Biochemist: How does a nanobody grip a site that mixes greasy side chains with exposed backbone, a lysine and an arginine? That is the problem Immunity protein 74 poses.

The target sequence: MKITGTRSTITFDLENGFLLKAQGELLINKKFVVYKDSMTHWEPPHENLPITPREIDNIINMAKKMESDQTIQLDFI

The starting nanobody, numbered sequentially along its chain like the target: EVQLQASGGGLVQAGGSLRLSCAASRSIFRFSLAGWYRQAPGKQRELVASINSAGETYYPDSVKGRFAISRDNAENTVYLQMNSLKPEDTAVYYCNTLLDVFKDFWGQGTQVTVSS

The two are predicted to dock like this:
């Protein structure tokens, strides 16, 4: 999985053609807060497919395992 | 590609002061979230100061009131003023800047040693 983002958005690229873009906030203490209730839709071309709670949990778990360098810590709220 | 150069470390007595500098190879600090980190042997690296593009600053409680981060955009440089130094401040200090959430640049470390 690849993660990219801006000051207010984060994109989870599952590297299988599925991307999920969520809303968030880059804080001054170098944490990034991800709003879980914004994790609701796949990006085109899969925007009409449902996303399940289990798929959301899997993305969160994979993202947490990727925090090896400590430059940005993700906080899902 | 951005290159960061940290300097200004050294040996200082407890209660003393040092000023660290982090020079960038191009104008990046005015657009990014810059920070200073430190790492003592056997410990995890920790953030000790940050400054954003708007000039807002952050310090953890361990250094608040003793450390001050500043930026000089004309010189492409970020500074860390360290006052009232304690032996527990002994570490390698690194500068960093974040352009995006996962696009960052790191400087080489500079050693700070505070003797009692």
């Amino acid at each position: 999985m690849k993660i990219t983002g801006t000051r207010s958005t984060i994109t989870f690229d599952l590297e299988n053609g599925f991307l999920l873009k969520a809303q968030g906030e880059l804080l001054i203490n170098k944490k990034f807060v991800v709003y879980k209730d914004s994790m609701t839709h796949w990006e085109p071309p899969h925007e009409n497919l449902p996303i399940t709670p289990r798929e959301i949990d899997n993305i969160i778990n994979m993202a947490k395992k990727m925090e090896s360098d400590q430059t940005i810590q993700l906080d899902f709220i | 590609e951005v290159q960061l150069q940290a300097s200004g470390g050294g040996l200082v007595q407890a209660g003393g002061s040092l000023r660290l500098s982090c020079a960038a190879s191009r104008s990046i600090f005015r657009f990014s979230l810059a920070g200073w980190y430190r790492q003592a042997p056997g410990k995890q690296r920790e953030l000790v100061a940050s400054i954003n593009s708007a000039g807002e600053t952050y310090y953890p409680d361990s250094v608040k009131g003793r450390f001050a981060i500043s930026r000089d955009n004309a010189e492409n440089t970020v500074y860390l003023q360290m006052n009232s130094l304690k032996p527990e401040d002994t570490a390698v200090y690194y500068c960093n800047t974040l352009l995006d959430v996962f696009k960052d640049f790191w400087g080489q470390g500079t050693q700070v040693t505070v003797s009692s």

Structural biologist: Every structure and outcome here is a computed prediction, with no measurement behind it.

Biochemist: Does serine 50 to methionine make the binder stick better?

Structural biologist: No, predicted binding is worse. Ser50 in CDR2 hydrogen-bonds to the backbone of target Ile28. Methionine lacks the hydroxyl, but the mutant has no reliable pose to explain the loss.

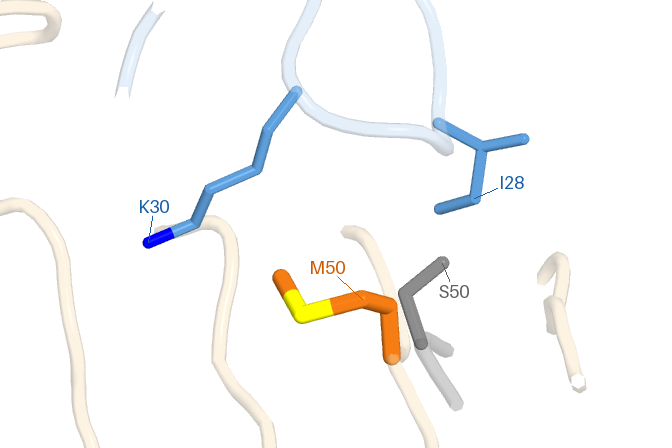
Serine 50 to methionine, with the old side chain gray, the new one orange, and target Ile28 and Lys30 blue. In every panel, a dashed line is a polar contact in that particular model; the text counts only contacts that most of the models share.

Biochemist: Tell me if leucine 33 to arginine, with glutamate 56 to aspartate, compromises binding.

Structural biologist: Yes, predicted binding is compromised, and the pose is uncertain. Leu33 in CDR1 rests against target Leu26 and Lys30, while Glu56 in CDR2 only grazes target Ile28. Arginine might repel the lysine, though either mutation could contribute.

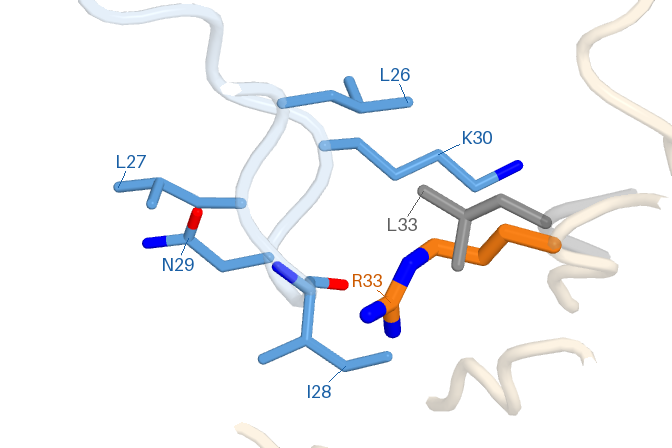
Leucine 33 to arginine, overlaid on the parent pose beside target Leu26 through Lys30.

Biochemist: How do serine 32 to aspartate and valine 101 to threonine alter recognition?

Structural biologist: Predicted recognition improves, and this mutant becomes the parent sequence. In CDR1, Asp32 meets target Arg7, where serine had no steady partner. In CDR3, Thr101 keeps valine's packing against target Thr6 and Phe32 and adds hydrogen bonds to the backbone of target Thr6 and Arg7. Both look complementary, so neither gets sole credit.

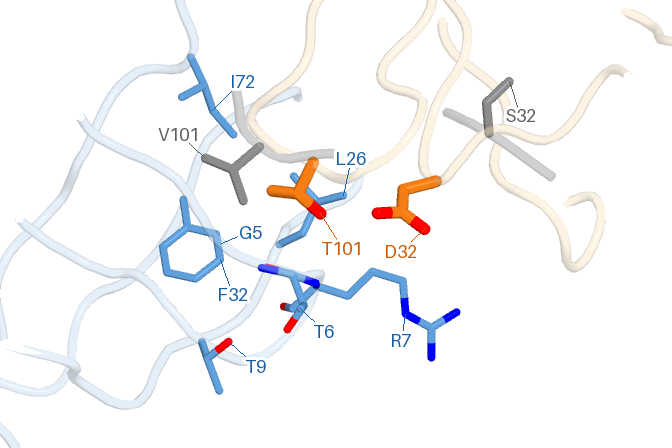
Valine 101 to threonine and serine 32 to aspartate, with target Thr6, Arg7, Leu26 and Phe32.

Biochemist: Do serine 50 to leucine and threonine 101 to glycine make a better binder?

Structural biologist: No, a far worse one in the prediction, with no dependable pose. Both mutations remove hydroxyls that bond to target backbone, and glycine also gives up threonine's packing surface.

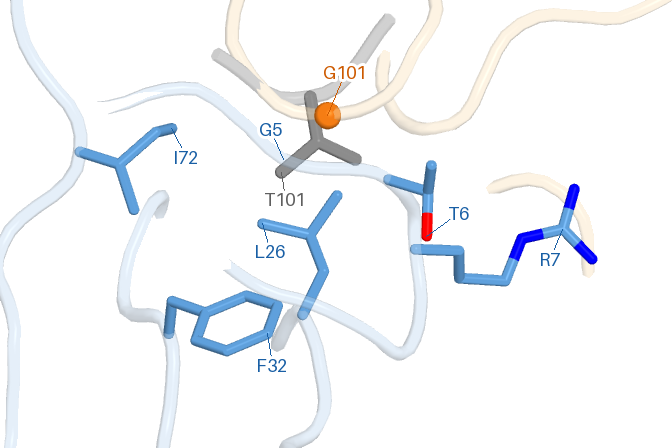
Threonine 101 to glycine, with target Thr6, Arg7, Leu26 and Phe32.

Biochemist: Imagine the parent sequence with only phenylalanine 29 to leucine. How does affinity compare?

Structural biologist: Predicted affinity is higher, and the mutation is kept. Neither side chain at this CDR1 position steadily touches the target, so contacts don't explain the gain.

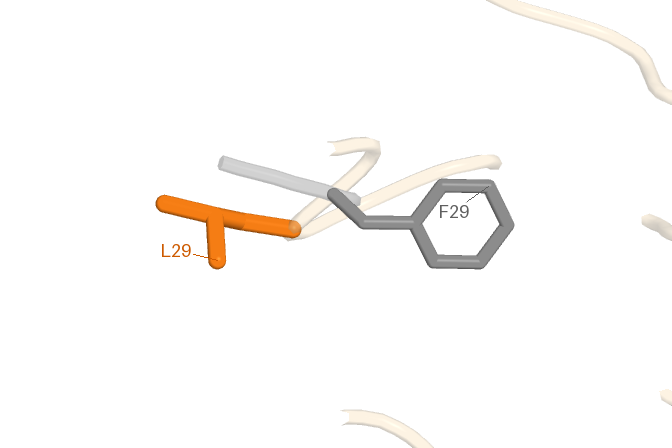
Phenylalanine 29 to leucine, with no target residue near enough to draw.

Biochemist: With aspartate 32 to glutamate, phenylalanine 102 to leucine and aspartate 104 to glutamate, does the binder hold on differently?

Structural biologist: Yes, its predicted hold is far weaker, and its placement is unclear. In the parent, Asp32 and Asp104 form salt bridges with target Arg7 and Lys30 respectively, while Phe102 in CDR3 covers target Ile3, Ile10, Phe32 and Ile72. Longer acids may misalign, and leucine may underfill that hydrophobic patch.

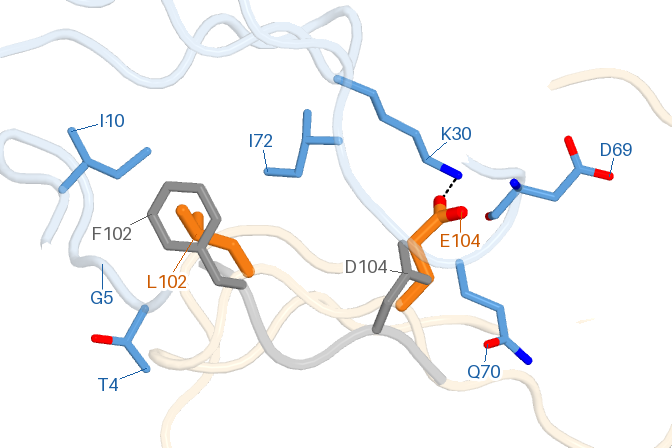
Phenylalanine 102 to leucine and aspartate 104 to glutamate, with target Ile10, Lys30 and Ile72.

Biochemist: Do alanine 34 to leucine, alanine 54 to aspartate and leucine 99 to glutamate make it stick better?

Structural biologist: Yes, modelled binding improves, and all three join the parent sequence. None of these positions had a steady contact, and now only Asp54 in CDR2 brushes target Arg7. Extra negative charge may suit the site's basic residues, but the contacts explain little.

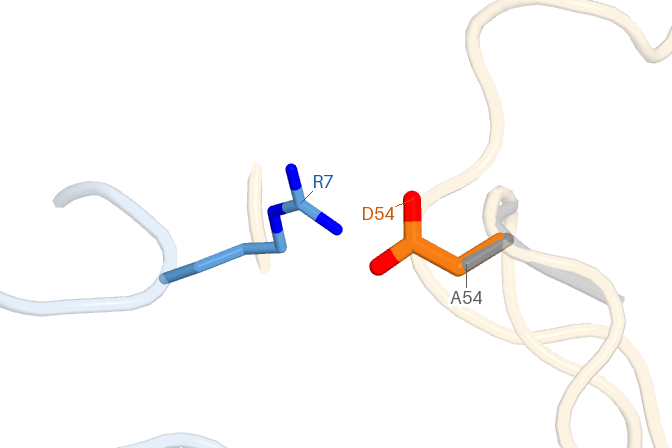
Alanine 54 to aspartate, with target Arg7.

Biochemist: Tell me if leucine 33 to arginine alone compromises binding.

Structural biologist: Yes, predicted binding suffers badly, and no convincing pose emerges. The parent's Leu33 now lies against target Ile28 and Lys30. Arginine probably disturbs that packing and puts like charges together.

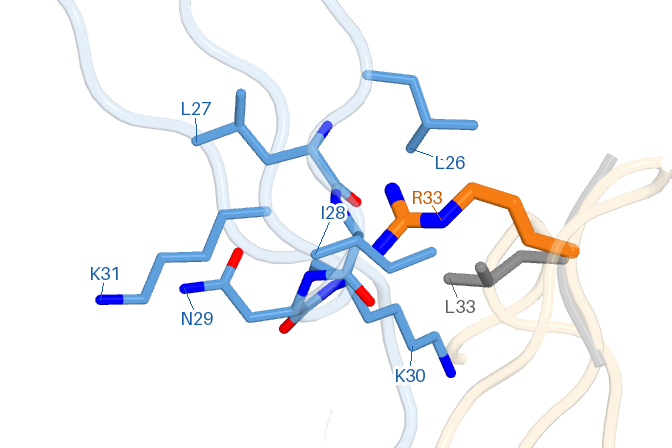
Leucine 33 to arginine, overlaid on the parent pose beside target Leu26 through Lys31.

Biochemist: How do serine 50 to methionine, serine 53 to threonine and lysine 103 to arginine alter recognition?

Structural biologist: Predicted recognition worsens. The binder's Met50 trades a hydrogen bond for packing against target Ile28 and Lys30. In CDR2, Ser53 hydrogen-bonds to target Arg7, which threonine hardly reaches. Position 103 in CDR3 has no steady contact either way.

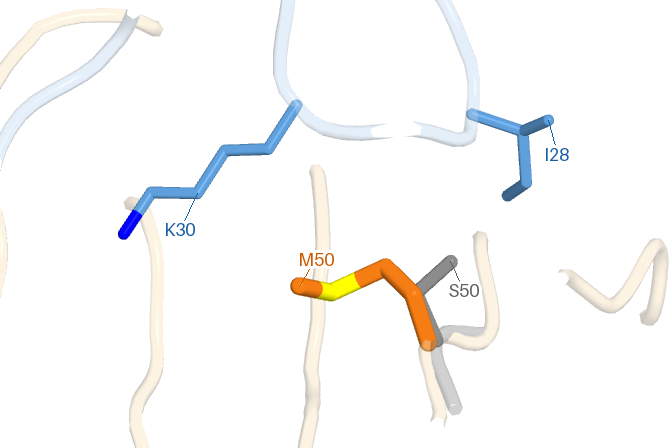
Serine 50 to methionine, with target Ile28 and Lys30.

Biochemist: Does arginine 30 to serine, with serine 50 to methionine and serine 53 to threonine, make a better binder?

Structural biologist: No, predicted binding is about the same, and the parent sequence stays. The binder's Met50 and Thr53 make the same trades, and its position 30 has no steady contact before or after. Added packing around target Leu26, or shedding a positive charge, may compensate.

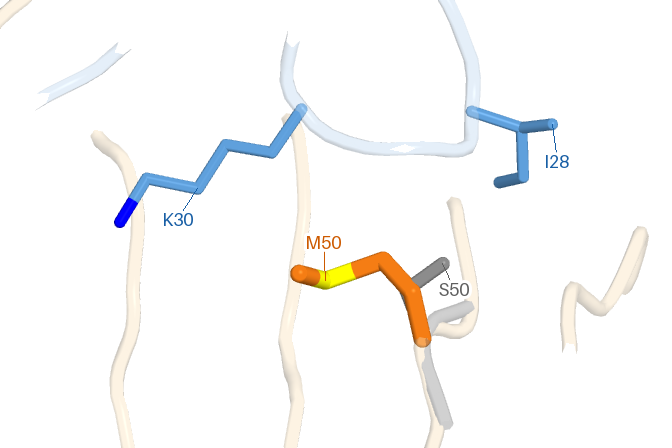
Serine 50 to methionine, beside target Ile28 and Lys30.

Biochemist: Imagine only leucine 98 to phenylalanine and aspartate 104 to glutamate. How does affinity compare?

Structural biologist: Expected affinity is much lower, with no trustworthy pose. Both CDR3 residues engage target Lys30 in the parent, Leu98 by packing and Asp104 by a salt bridge. Larger replacements may crowd the lysine.

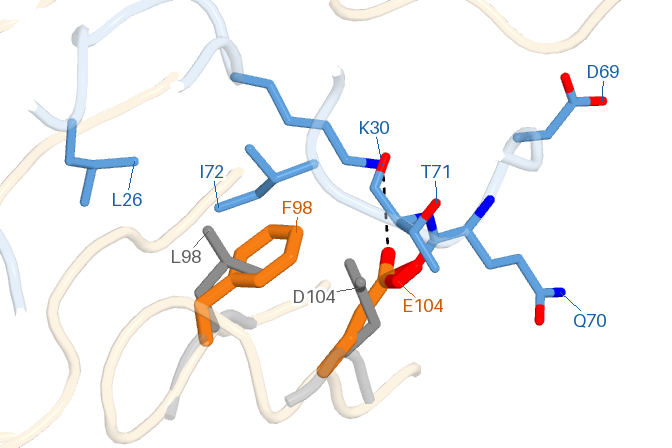
Aspartate 104 to glutamate and leucine 98 to phenylalanine, with target Leu26, Lys30 and Ile72.

Biochemist: If we swap serine 50 to aspartate, does the binder hold on differently?

Structural biologist: Yes, it loses much of its predicted hold and cannot be placed reliably. Serine can donate a hydrogen bond to the backbone of target Ile28. Aspartate cannot, and burying its charge there is probably costly.

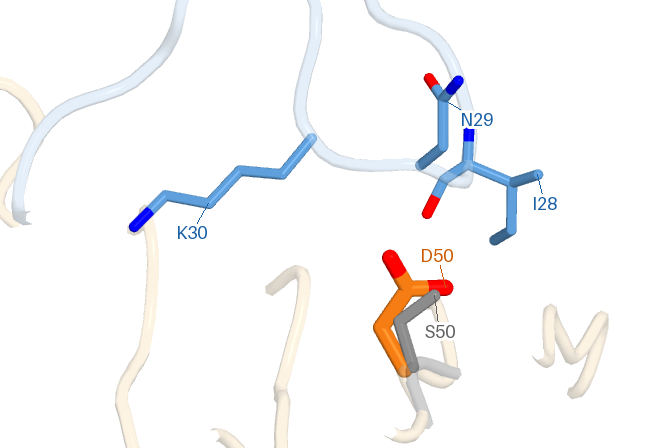
Serine 50 to aspartate, overlaid on the parent pose beside target Ile28, Asn29 and Lys30.

Biochemist: Does aspartate 32 to methionine make it stick better?

Structural biologist: No, computed binding is far worse. Methionine touches target Thr6 and Leu26 as well as Arg7, but offers the arginine no countercharge, which may matter more than packing. Framework Arg45 also loses its contacts with target Asp69 and Gln70.

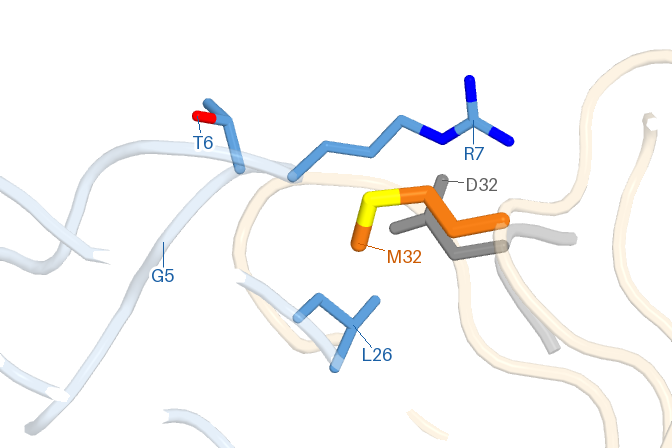
Aspartate 32 to methionine, with target Thr6, Arg7 and Leu26.

Biochemist: Tell me if serine 50 to leucine with asparagine 52 to serine compromises binding.

Structural biologist: Yes, predicted binding drops sharply. In CDR2, Leu50 leans on target Asn29 and Lys30 but loses the bond to target Ile28, and Ser52 only skims that isoleucine, where asparagine packed against it. The grip on this target loop seems to suffer.

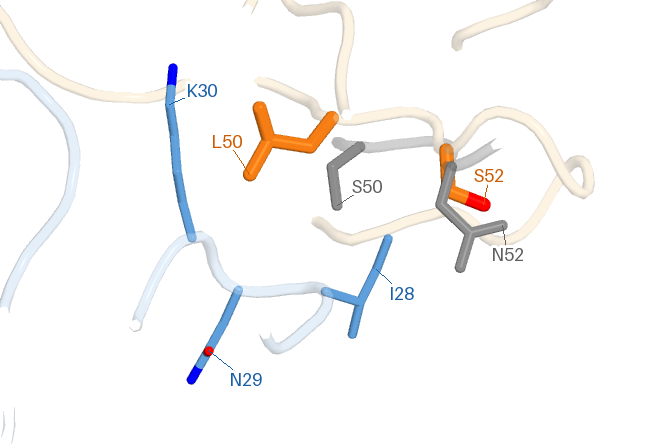
Serine 50 to leucine and asparagine 52 to serine, with target Ile28, Asn29 and Lys30.

Biochemist: How do asparagine 52 to serine and asparagine 96 to glutamine alter recognition?

Structural biologist: Modelled recognition worsens greatly, leaving the pose unresolved. The parent's Asn52 sits against target Ile28, and Asn96 in CDR3 hydrogen-bonds to target Lys30. Serine may fall short, and glutamine may overshoot.

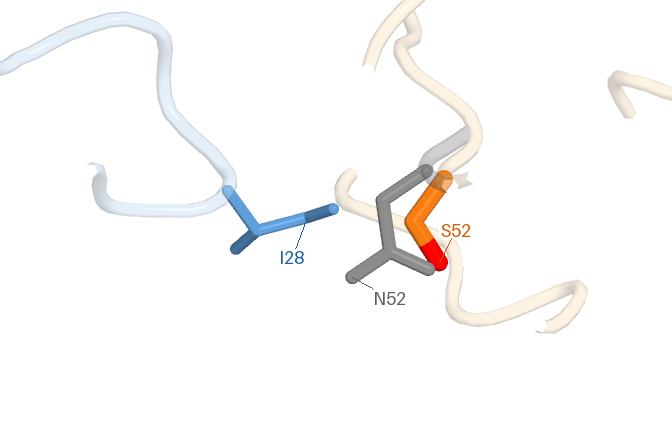
Asparagine 52 to serine, overlaid on the parent pose beside target Ile28.

Biochemist: Do asparagine 96 to glutamine, leucine 98 to tyrosine and aspartate 100 to tyrosine make a better binder?

Structural biologist: No, it is predicted to be far worse, with no clear pose. The parent's Asn96 and Leu98 engage target Lys30, while its Asp100 grazes target Gly5. The added CDR3 bulk may not fit.

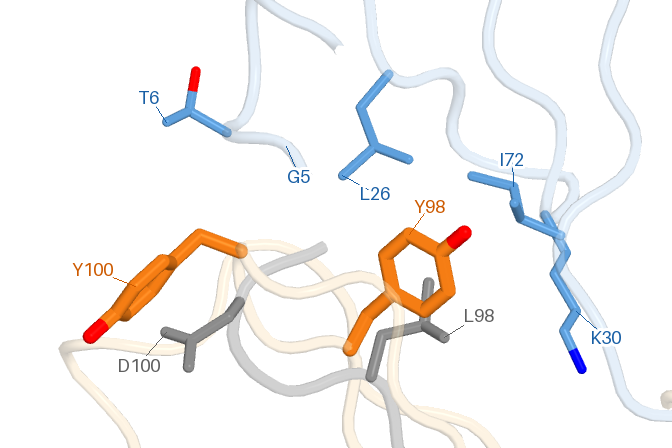
Leucine 98 to tyrosine and aspartate 100 to tyrosine, with target Gly5, Leu26 and Lys30.

Biochemist: Which design comes out best?

Structural biologist: The one carrying Leu29, Asp32, Leu34, Asp54, Glu99 and Thr101. Its predicted binding is far better than the starting nanobody's, though confidence in its interface is moderate.

Its sequence: EVQLQASGGGLVQAGGSLRLSCAASRSILRFDLLGWYRQAPGKQRELVASINSDGETYYPDSVKGRFAISRDNAENTVYLQMNSLKPEDTAVYYCNTLEDTFKDFWGQGTQVTVSS

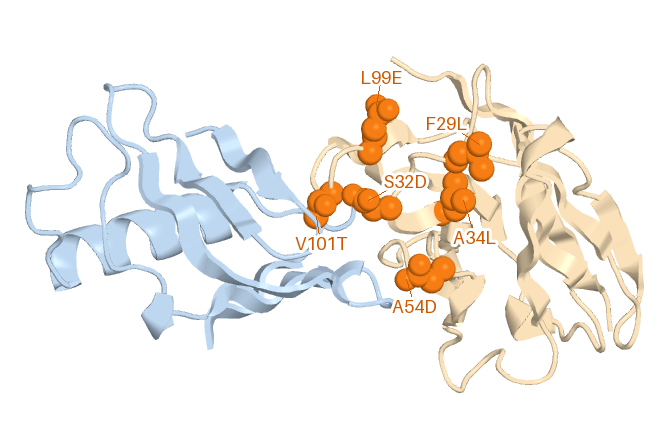
The whole final complex, target pale blue and binder pale orange, with mutated side chains as orange spheres.

Biochemist: So what does this target want from a binder?

Structural biologist: The predictions favor surrounding target Lys30 with the binder's Leu33 and Leu98 for packing, Asn96 for a hydrogen bond and Asp104 for a salt bridge. They favor binder Asp32 and Ser53 beside target Arg7, small hydroxyl side chains at binder positions 50 and 101 facing target backbone, binder Asn52 against target Ile28, and an aromatic ring at binder position 102 over the hydrophobic patch.

In the binder, they disfavor arginine at 33, methionine at 32 and aspartate at 50, where methionine is tolerated in just one combination. Bulkier or longer side chains around target Lys30 also fare poorly, though that evidence, like that for binder positions 52, 53, 101 and 102, comes only from combined mutations.